# Design review: a minibinder for a Sulfurimonas TraR/DksA family regulator

An arginine ends the chain of the target, a TraR/DksA family transcriptional regulator from Sulfurimonas sp., and lends its positive charge to a site that mixes charged and hydrophobic side chains. The starting design, a 63-residue minibinder, faced this site with its first and third helices. All structures and binding effects described here were predicted by computation, and none was measured experimentally.

Target sequence: MQDENLQYFKEKLENLKSEVEGGIASLKERTKPVSPDVSLGRLTRQEAMQEQNMSLENLRQAEIRLKKINSALNRIHNKTFGECIDCGDDIAKERLEIMPENGLCIECASVKR

Starting binder: QPYYERFYRAFRAIYRDKKPEASDAEIADVFERAWERFGNLPLSPQQLFEALEEEMMRVIAAQ

This is the structural model for those sequences.
Amino acid sequence: MQDENLQYFKEKLENLKSEVEGGIASLKERTKPVSPDVSLGRLTRQEAMQEQNMSLENLRQAEIRLKKINSALNRIHNKTFGECIDCGDDIAKERLEIMPENGLCIECASVKR
Amino acid sequence: QPYYERFYRAFRAIYRDKKPEASDAEIADVFERAWERFGNLPLSPQQLFEALEEEMMRVIAAQ
């Protein structure tokens, strides 16, 4: 991959990392456990637990995405970015534009699903 | 949908790389059908695009 393209994706991933890290911090603040000593109305307790469960799943997904972003930045440093980690073929640039953190070409991603 | 045009351009480029002879009409038809199936689901943009890609590969493989 040309150096201009690597710098473009490095900056894109660094910006994405900052956004995801900020989102993780916000999600952690909202997913604090509901205290057993706090009296809640029956409807508010049920709503609070549902919101907590959705936020916990969002937090899990954001942390997974952050790991993929950091791995993609490592591949930039190791000069292997843009190569599928399974087969070594080039990853389509249009796929990287949408999901720069993904390390699989469309063929290998399809097999693993 | 804020992602429709952006995703379609990327989808078309990937599709044509896999099937160089595909017409714009074929690609648009596959994309629109996939979008009708997945575009209203509570998916992240990345999950949505992966679902569209999965449908692309399924259709191409069925040929």

Each round made one replacement in the working design, meaning the best binder up to that point.

## Round 1: A13->G

Binder A13, in helix 1, rested against target E94. Predicted binding after A13->G remained comparable, and alanine stayed.

Glycine only grazed target E94, which binder A10 now touched, while binder E54 lost contact with target R113. The alanine methyl group seemed to contribute little.

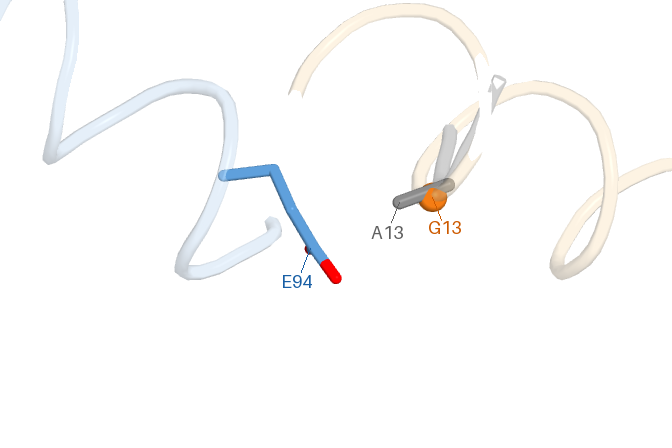
A13->G beside target E94, with the old side chain gray, the new one orange and target residues blue. Each close-up shows one of several predicted models, with close polar atoms joined by dashes; the text counts only contacts that most of the models share.

## Round 2: E54->D

Binder E54, in helix 3, lay against the target's terminal arginine, R113. The E54->D variant had higher predicted affinity and became the working design.

Aspartate kept that contact and added a salt bridge to the arginine. Since both acids carry the same charge, the gain probably came from geometry, with the shorter side chain placing its carboxylate better.

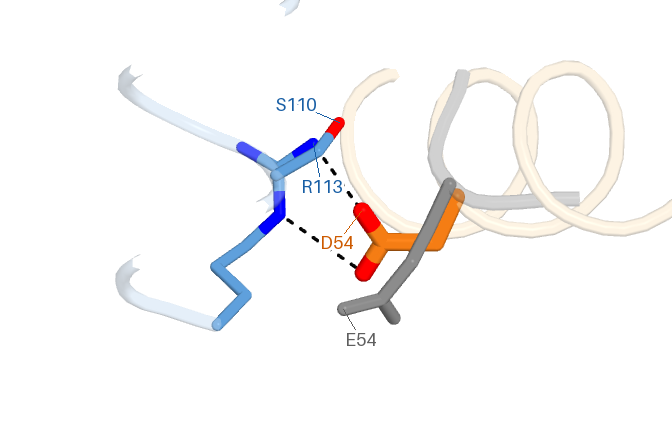
E54->D with target S110 and R113.

## Round 3: E53->W

Binder E53, in helix 3, formed salt bridges with target R95 and R113 and leaned on target I106. E53->W rendered the binder far less potent at binding in the model and was discarded.

The variant could not be placed reliably on the target, so its contacts were unknown. The large, rigid indole may have been too bulky for this position.

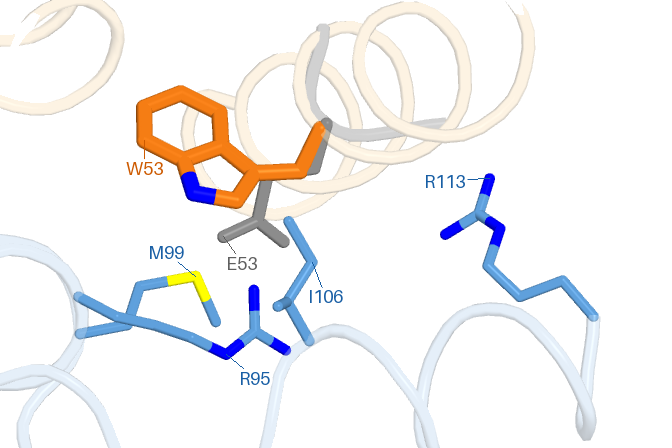
E53->W among target R95, M99, I106 and R113.

## Round 4: D24->E

Binder D24, in helix 2, had no lasting contact with the target. With D24->E, the computed association was on par with that of the working design, which was retained.

Glutamate did not engage the target either, as was reasonable for a slightly longer acid away from the interface.

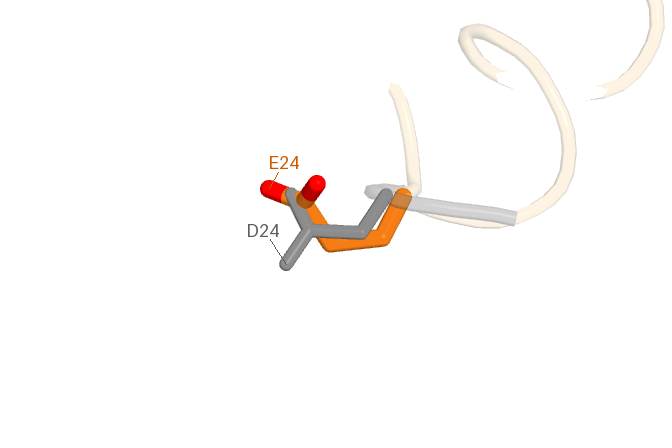
D24->E, with no target residue near enough to draw.

## Round 5: F49->L

The ring of binder F49, in helix 3, sat against target I98 and M99. When the binder carried F49->L, its predicted affinity fell sharply, and phenylalanine stayed.

Leucine touched target R95 and I98 but not M99. Helix 1 was also affected: binder A10 parted from target I98, and binder I14 from target E94 and R95. The smaller, branched side chain may have altered how both helices sat on the target.

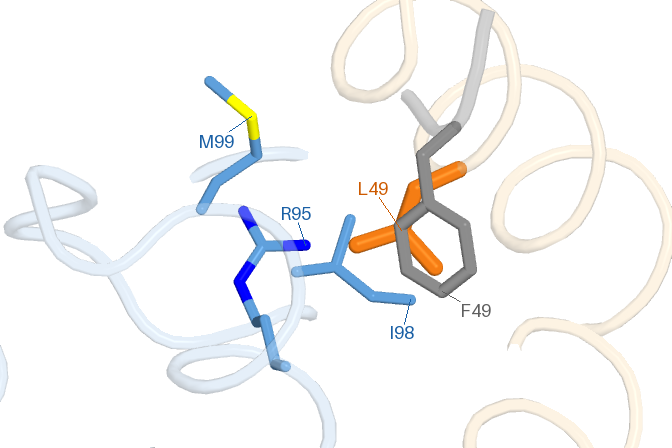
F49->L with target R95, I98 and M99.

## Round 6: F49->M

Binder F49, still against target I98 and M99, was next changed to methionine. Built into the working design, F49->M greatly loosened modelled binding and was dropped.

Methionine reached the same partners, but binder I14 lost contact with target E94, binder Q46 with target R65, and binder E50 with target M99. Together with the leucine result, this suggested that hydrophobicity alone was insufficient and that the flat, rigid ring supported the surrounding interface.

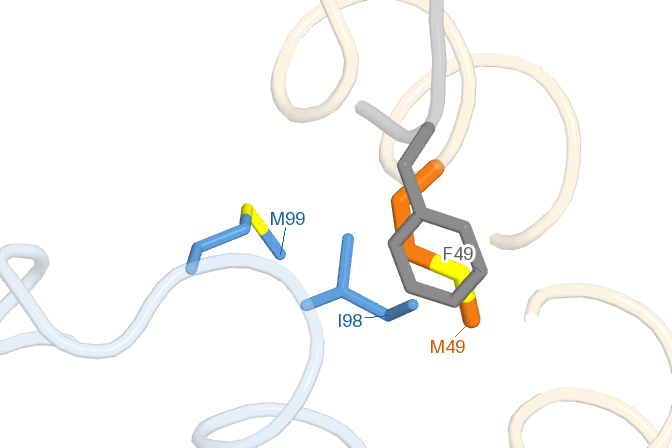
F49->M with target I98 and M99.

## Round 7: Q46->M

Binder Q46, early in helix 3, touched target R65 and M99. Predicted binding deteriorated after Q46->M, so glutamine was kept.

Methionine stayed against target M99 but left R65, and the hydrogen bond from binder E50 to target N102 disappeared. A polar amide probably suited the neighbourhood of an arginine better than a thioether did.

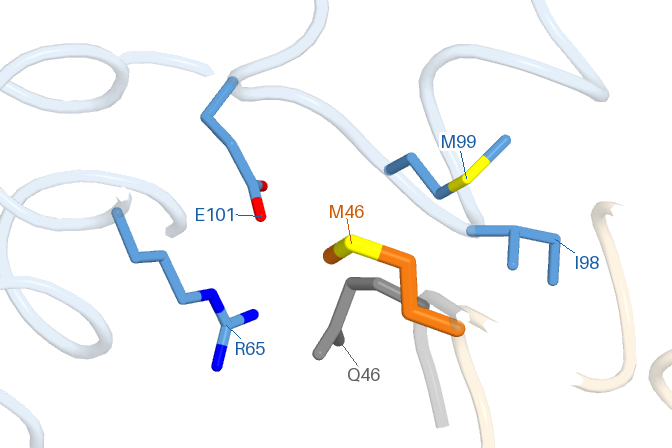
Q46->M near target R65, I98, M99 and E101.

## Round 8: E50->W

Binder E50, in helix 3, packed against target M99 and R113, hydrogen-bonded to target N102, and held R113 through a salt bridge and a backbone hydrogen bond. The E50->W variant had far lower computed affinity than the working design and was set aside.

Tryptophan kept only the packing against target R113, and binder E53 also lost its salt bridge to that arginine. Exchanging a carboxylate for a bulky neutral ring likely dismantled the local polar network.

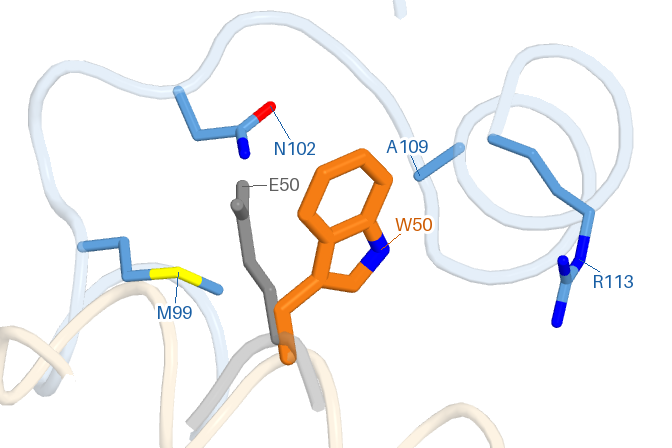
E50->W with target M99, N102, A109 and R113.

## Round 9: G39->S

Binder G39, in helix 2, made no consistent contact with the target. G39->S left the binder neither more nor less potent in predicted binding and was not adopted.

Serine likewise stayed clear of the target, and the fold apparently tolerated a small side chain there.

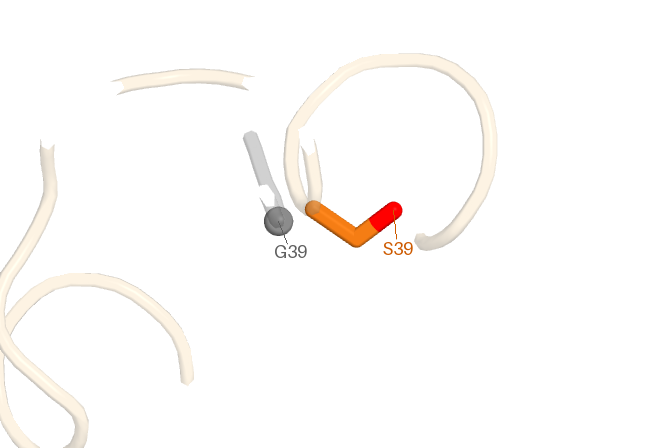
G39->S, with no target residue within drawing range.

## Round 10: E53->D

Binder E53, which bridged target R95 and R113 and touched target I106, was shortened to aspartate. For the binder carrying E53->D, modelled association was strongly disfavored relative to the working design, which stood.

No dependable bound arrangement emerged. Negative charge alone was evidently not enough here. The shorter side chain may have lacked the reach to cover target I106 while leaving its charge poorly placed.

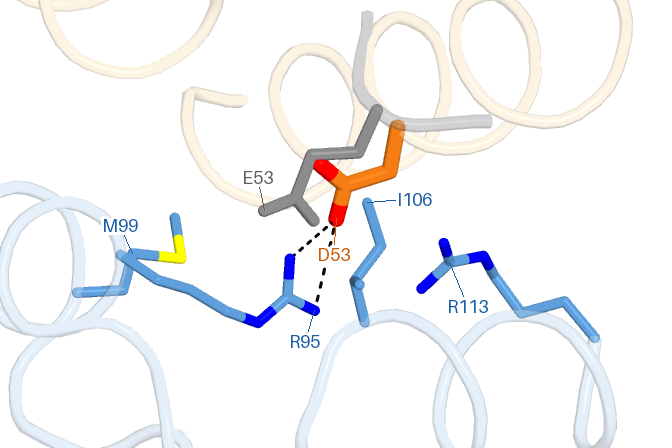
E53->D among target R95, M99, I106 and R113.

## Round 11: I14->R

Binder I14, in helix 1, nestled against target E94 and R95. Once the binder carried I14->R, its expected affinity dropped steeply, and isoleucine remained.

The model could not settle on a complex. Isoleucine can pack against the aliphatic stems of charged residues, whereas arginine plausibly crowded that space and brought a like charge toward target R95.

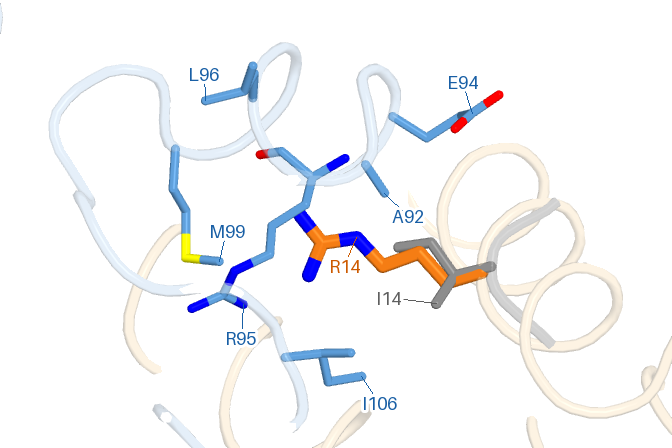
I14->R laid onto the earlier design's pose, with target A92, E94, R95, L96, M99 and I106.

## Round 12: M57->Q

Binder M57, in helix 3, lay across target I106 and E107. Introduced into the working design, M57->Q loosened predicted binding and was not carried forward.

Glutamine touched only target I106. Binder E50 gained a salt bridge to target R95, but target R113 lost its salt bridge with binder E53 and its packing with binder D54. A polar amide was probably a poor partner for the hydrophobic target I106.

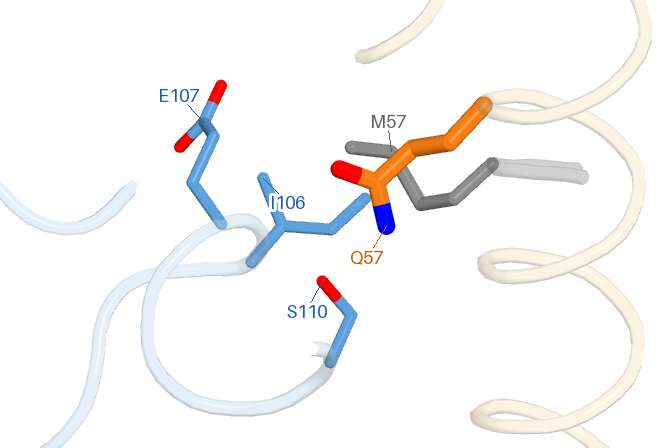
M57->Q with target I106, E107 and S110.

## Round 13: A10->E

The methyl group of binder A10, in helix 1, met target I98. Computed binding deteriorated severely after A10->E, and alanine was retained.

The prediction gave no trustworthy placement from which to read contacts. Glutamate may have been too large and too charged to sit against target I98, particularly with the acidic target E94 and E97 nearby.

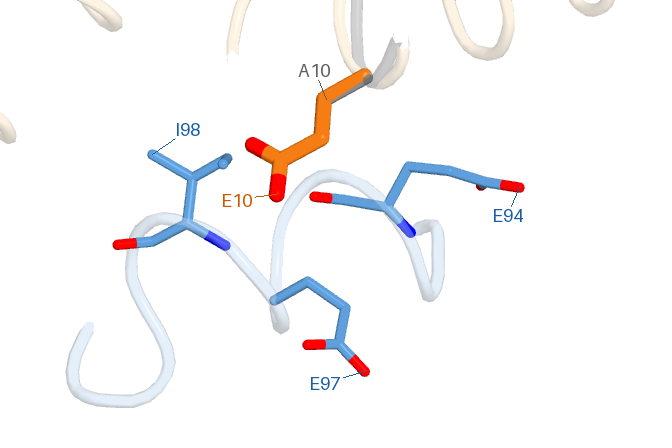
A10->E laid onto the earlier design's pose, with target E94, E97 and I98.

## Round 14: E53->M

Binder E53, with its salt bridges to target R95 and R113 and its contact with target I106, was changed to methionine. Predicted affinity was higher for the E53->M variant, which became the working design, with D54 retained.

Methionine gave up the salt bridges and kept the contact with target I106. Target R95 now paired with binder E50 and touched binder F49, although E50 lost its hydrogen bond to target N102. Alongside tryptophan and aspartate, this suggested that the position needed a long, slender, flexible side chain more than a charge, with neighbouring acids able to satisfy the arginines.

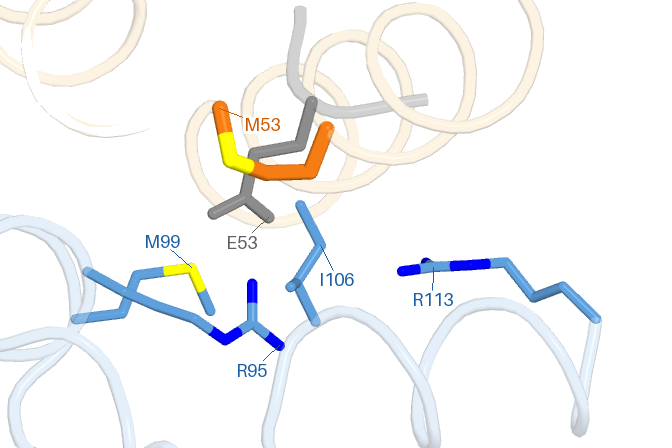
E53->M among target R95, M99, I106 and R113.

## Round 15: E36->R

Binder E36, in helix 2, had no stable partner on the target. E36->R made the binder neither stronger nor weaker in modelled binding, and glutamate stayed.

Arginine found no partner either, so the charge reversal was presumably too remote to matter.

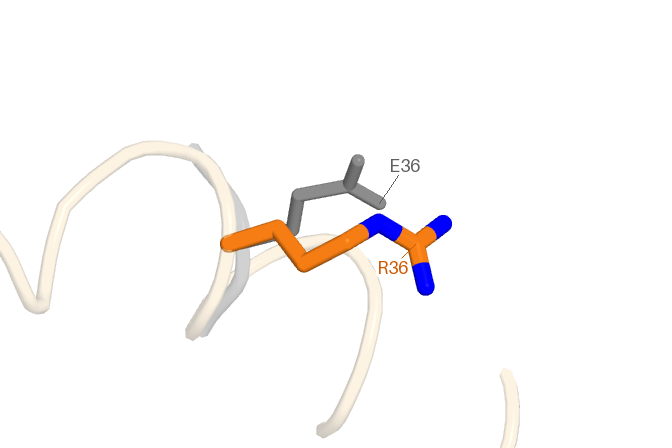
E36->R, with no target residue close enough to show.

## Round 16: R37->E

The adjacent binder R37 also lacked any persistent target contact. With R37->E, predicted association was about level with that of the working design, which was unchanged.

Glutamate remained out of contact, suggesting that this part of helix 2 tolerated a charge reversal in either direction.

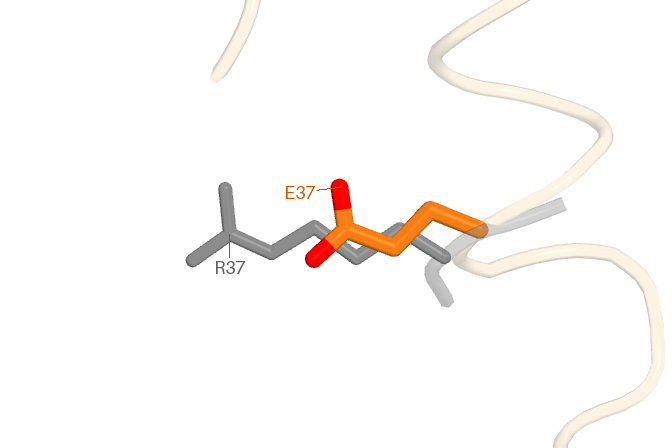
R37->E, with no target residue near enough to appear.

## Round 17: M57->V

Binder M57, resting on target I106 and E107, was changed to valine. When the binder carried M57->V, its predicted affinity rose, and the replacement was kept.

Valine held on to target I106 and traded target E107 for S110. In helix 1, binder I14 gained contact with target A92, and binder K18 with target I106. A compact hydrophobic group may have let both helices settle closer while preserving the nonpolar character that glutamine lacked.

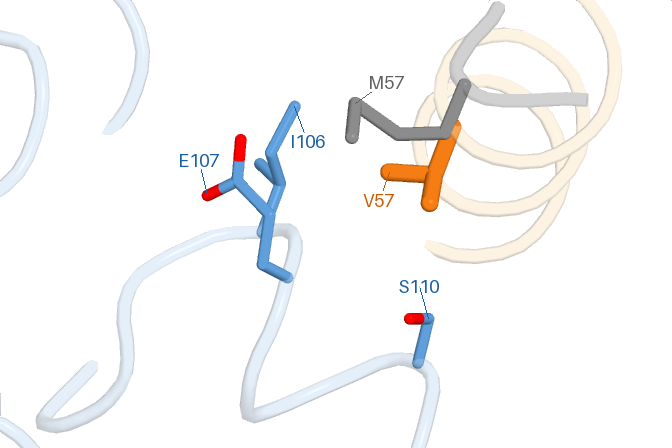
M57->V with target I106, E107 and S110.

## The resulting design: E53->M/E54->D/M57->V

The best design overall carried E53->M/E54->D/M57->V, all in helix 3. Its predicted binding was far better than that of the starting design, and its interface was modelled with confidence.

Final binder: QPYYERFYRAFRAIYRDKKPEASDAEIADVFERAWERFGNLPLSPQQLFEALMDEMVRVIAAQ

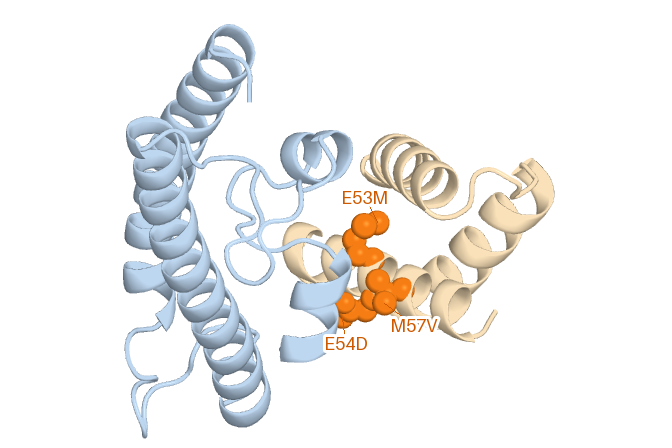
The whole final complex, with the target pale blue, the binder pale orange and the side chains of E53->M/E54->D/M57->V as orange spheres.

## What the predictions favored

The predictions favored close hydrophobic packing around target I98, M99 and I106, with acids positioned for target R95 and R113. Target I98 was covered by binder R6, F7, A10 and F49, although R6 and F7 were never varied. Binder position 49 preferred its aromatic ring to leucine or methionine. A small alanine at 10 and a hydrophobic isoleucine at 14 fared far better than the larger, charged residues tried there.

Over target I106, the preferred binder side chains were a flexible methionine at 53 and a compact valine at 57. Negative charge was favored at binder position 50, where glutamate paired with target R95 and R113, and at 54, where aspartate suited target R113 better than glutamate did. Binder position 46 preferred polar glutamine to methionine beside target R65.

Replacements at binder positions 13, 24, 36, 37 and 39 made little predicted difference. The binder changes to avoid, according to the model, were tryptophan at 50 or 53, a short acid at 53, a polar amide at 57, methionine at 46, loss of the ring at 49, and large charged side chains at 10 or 14.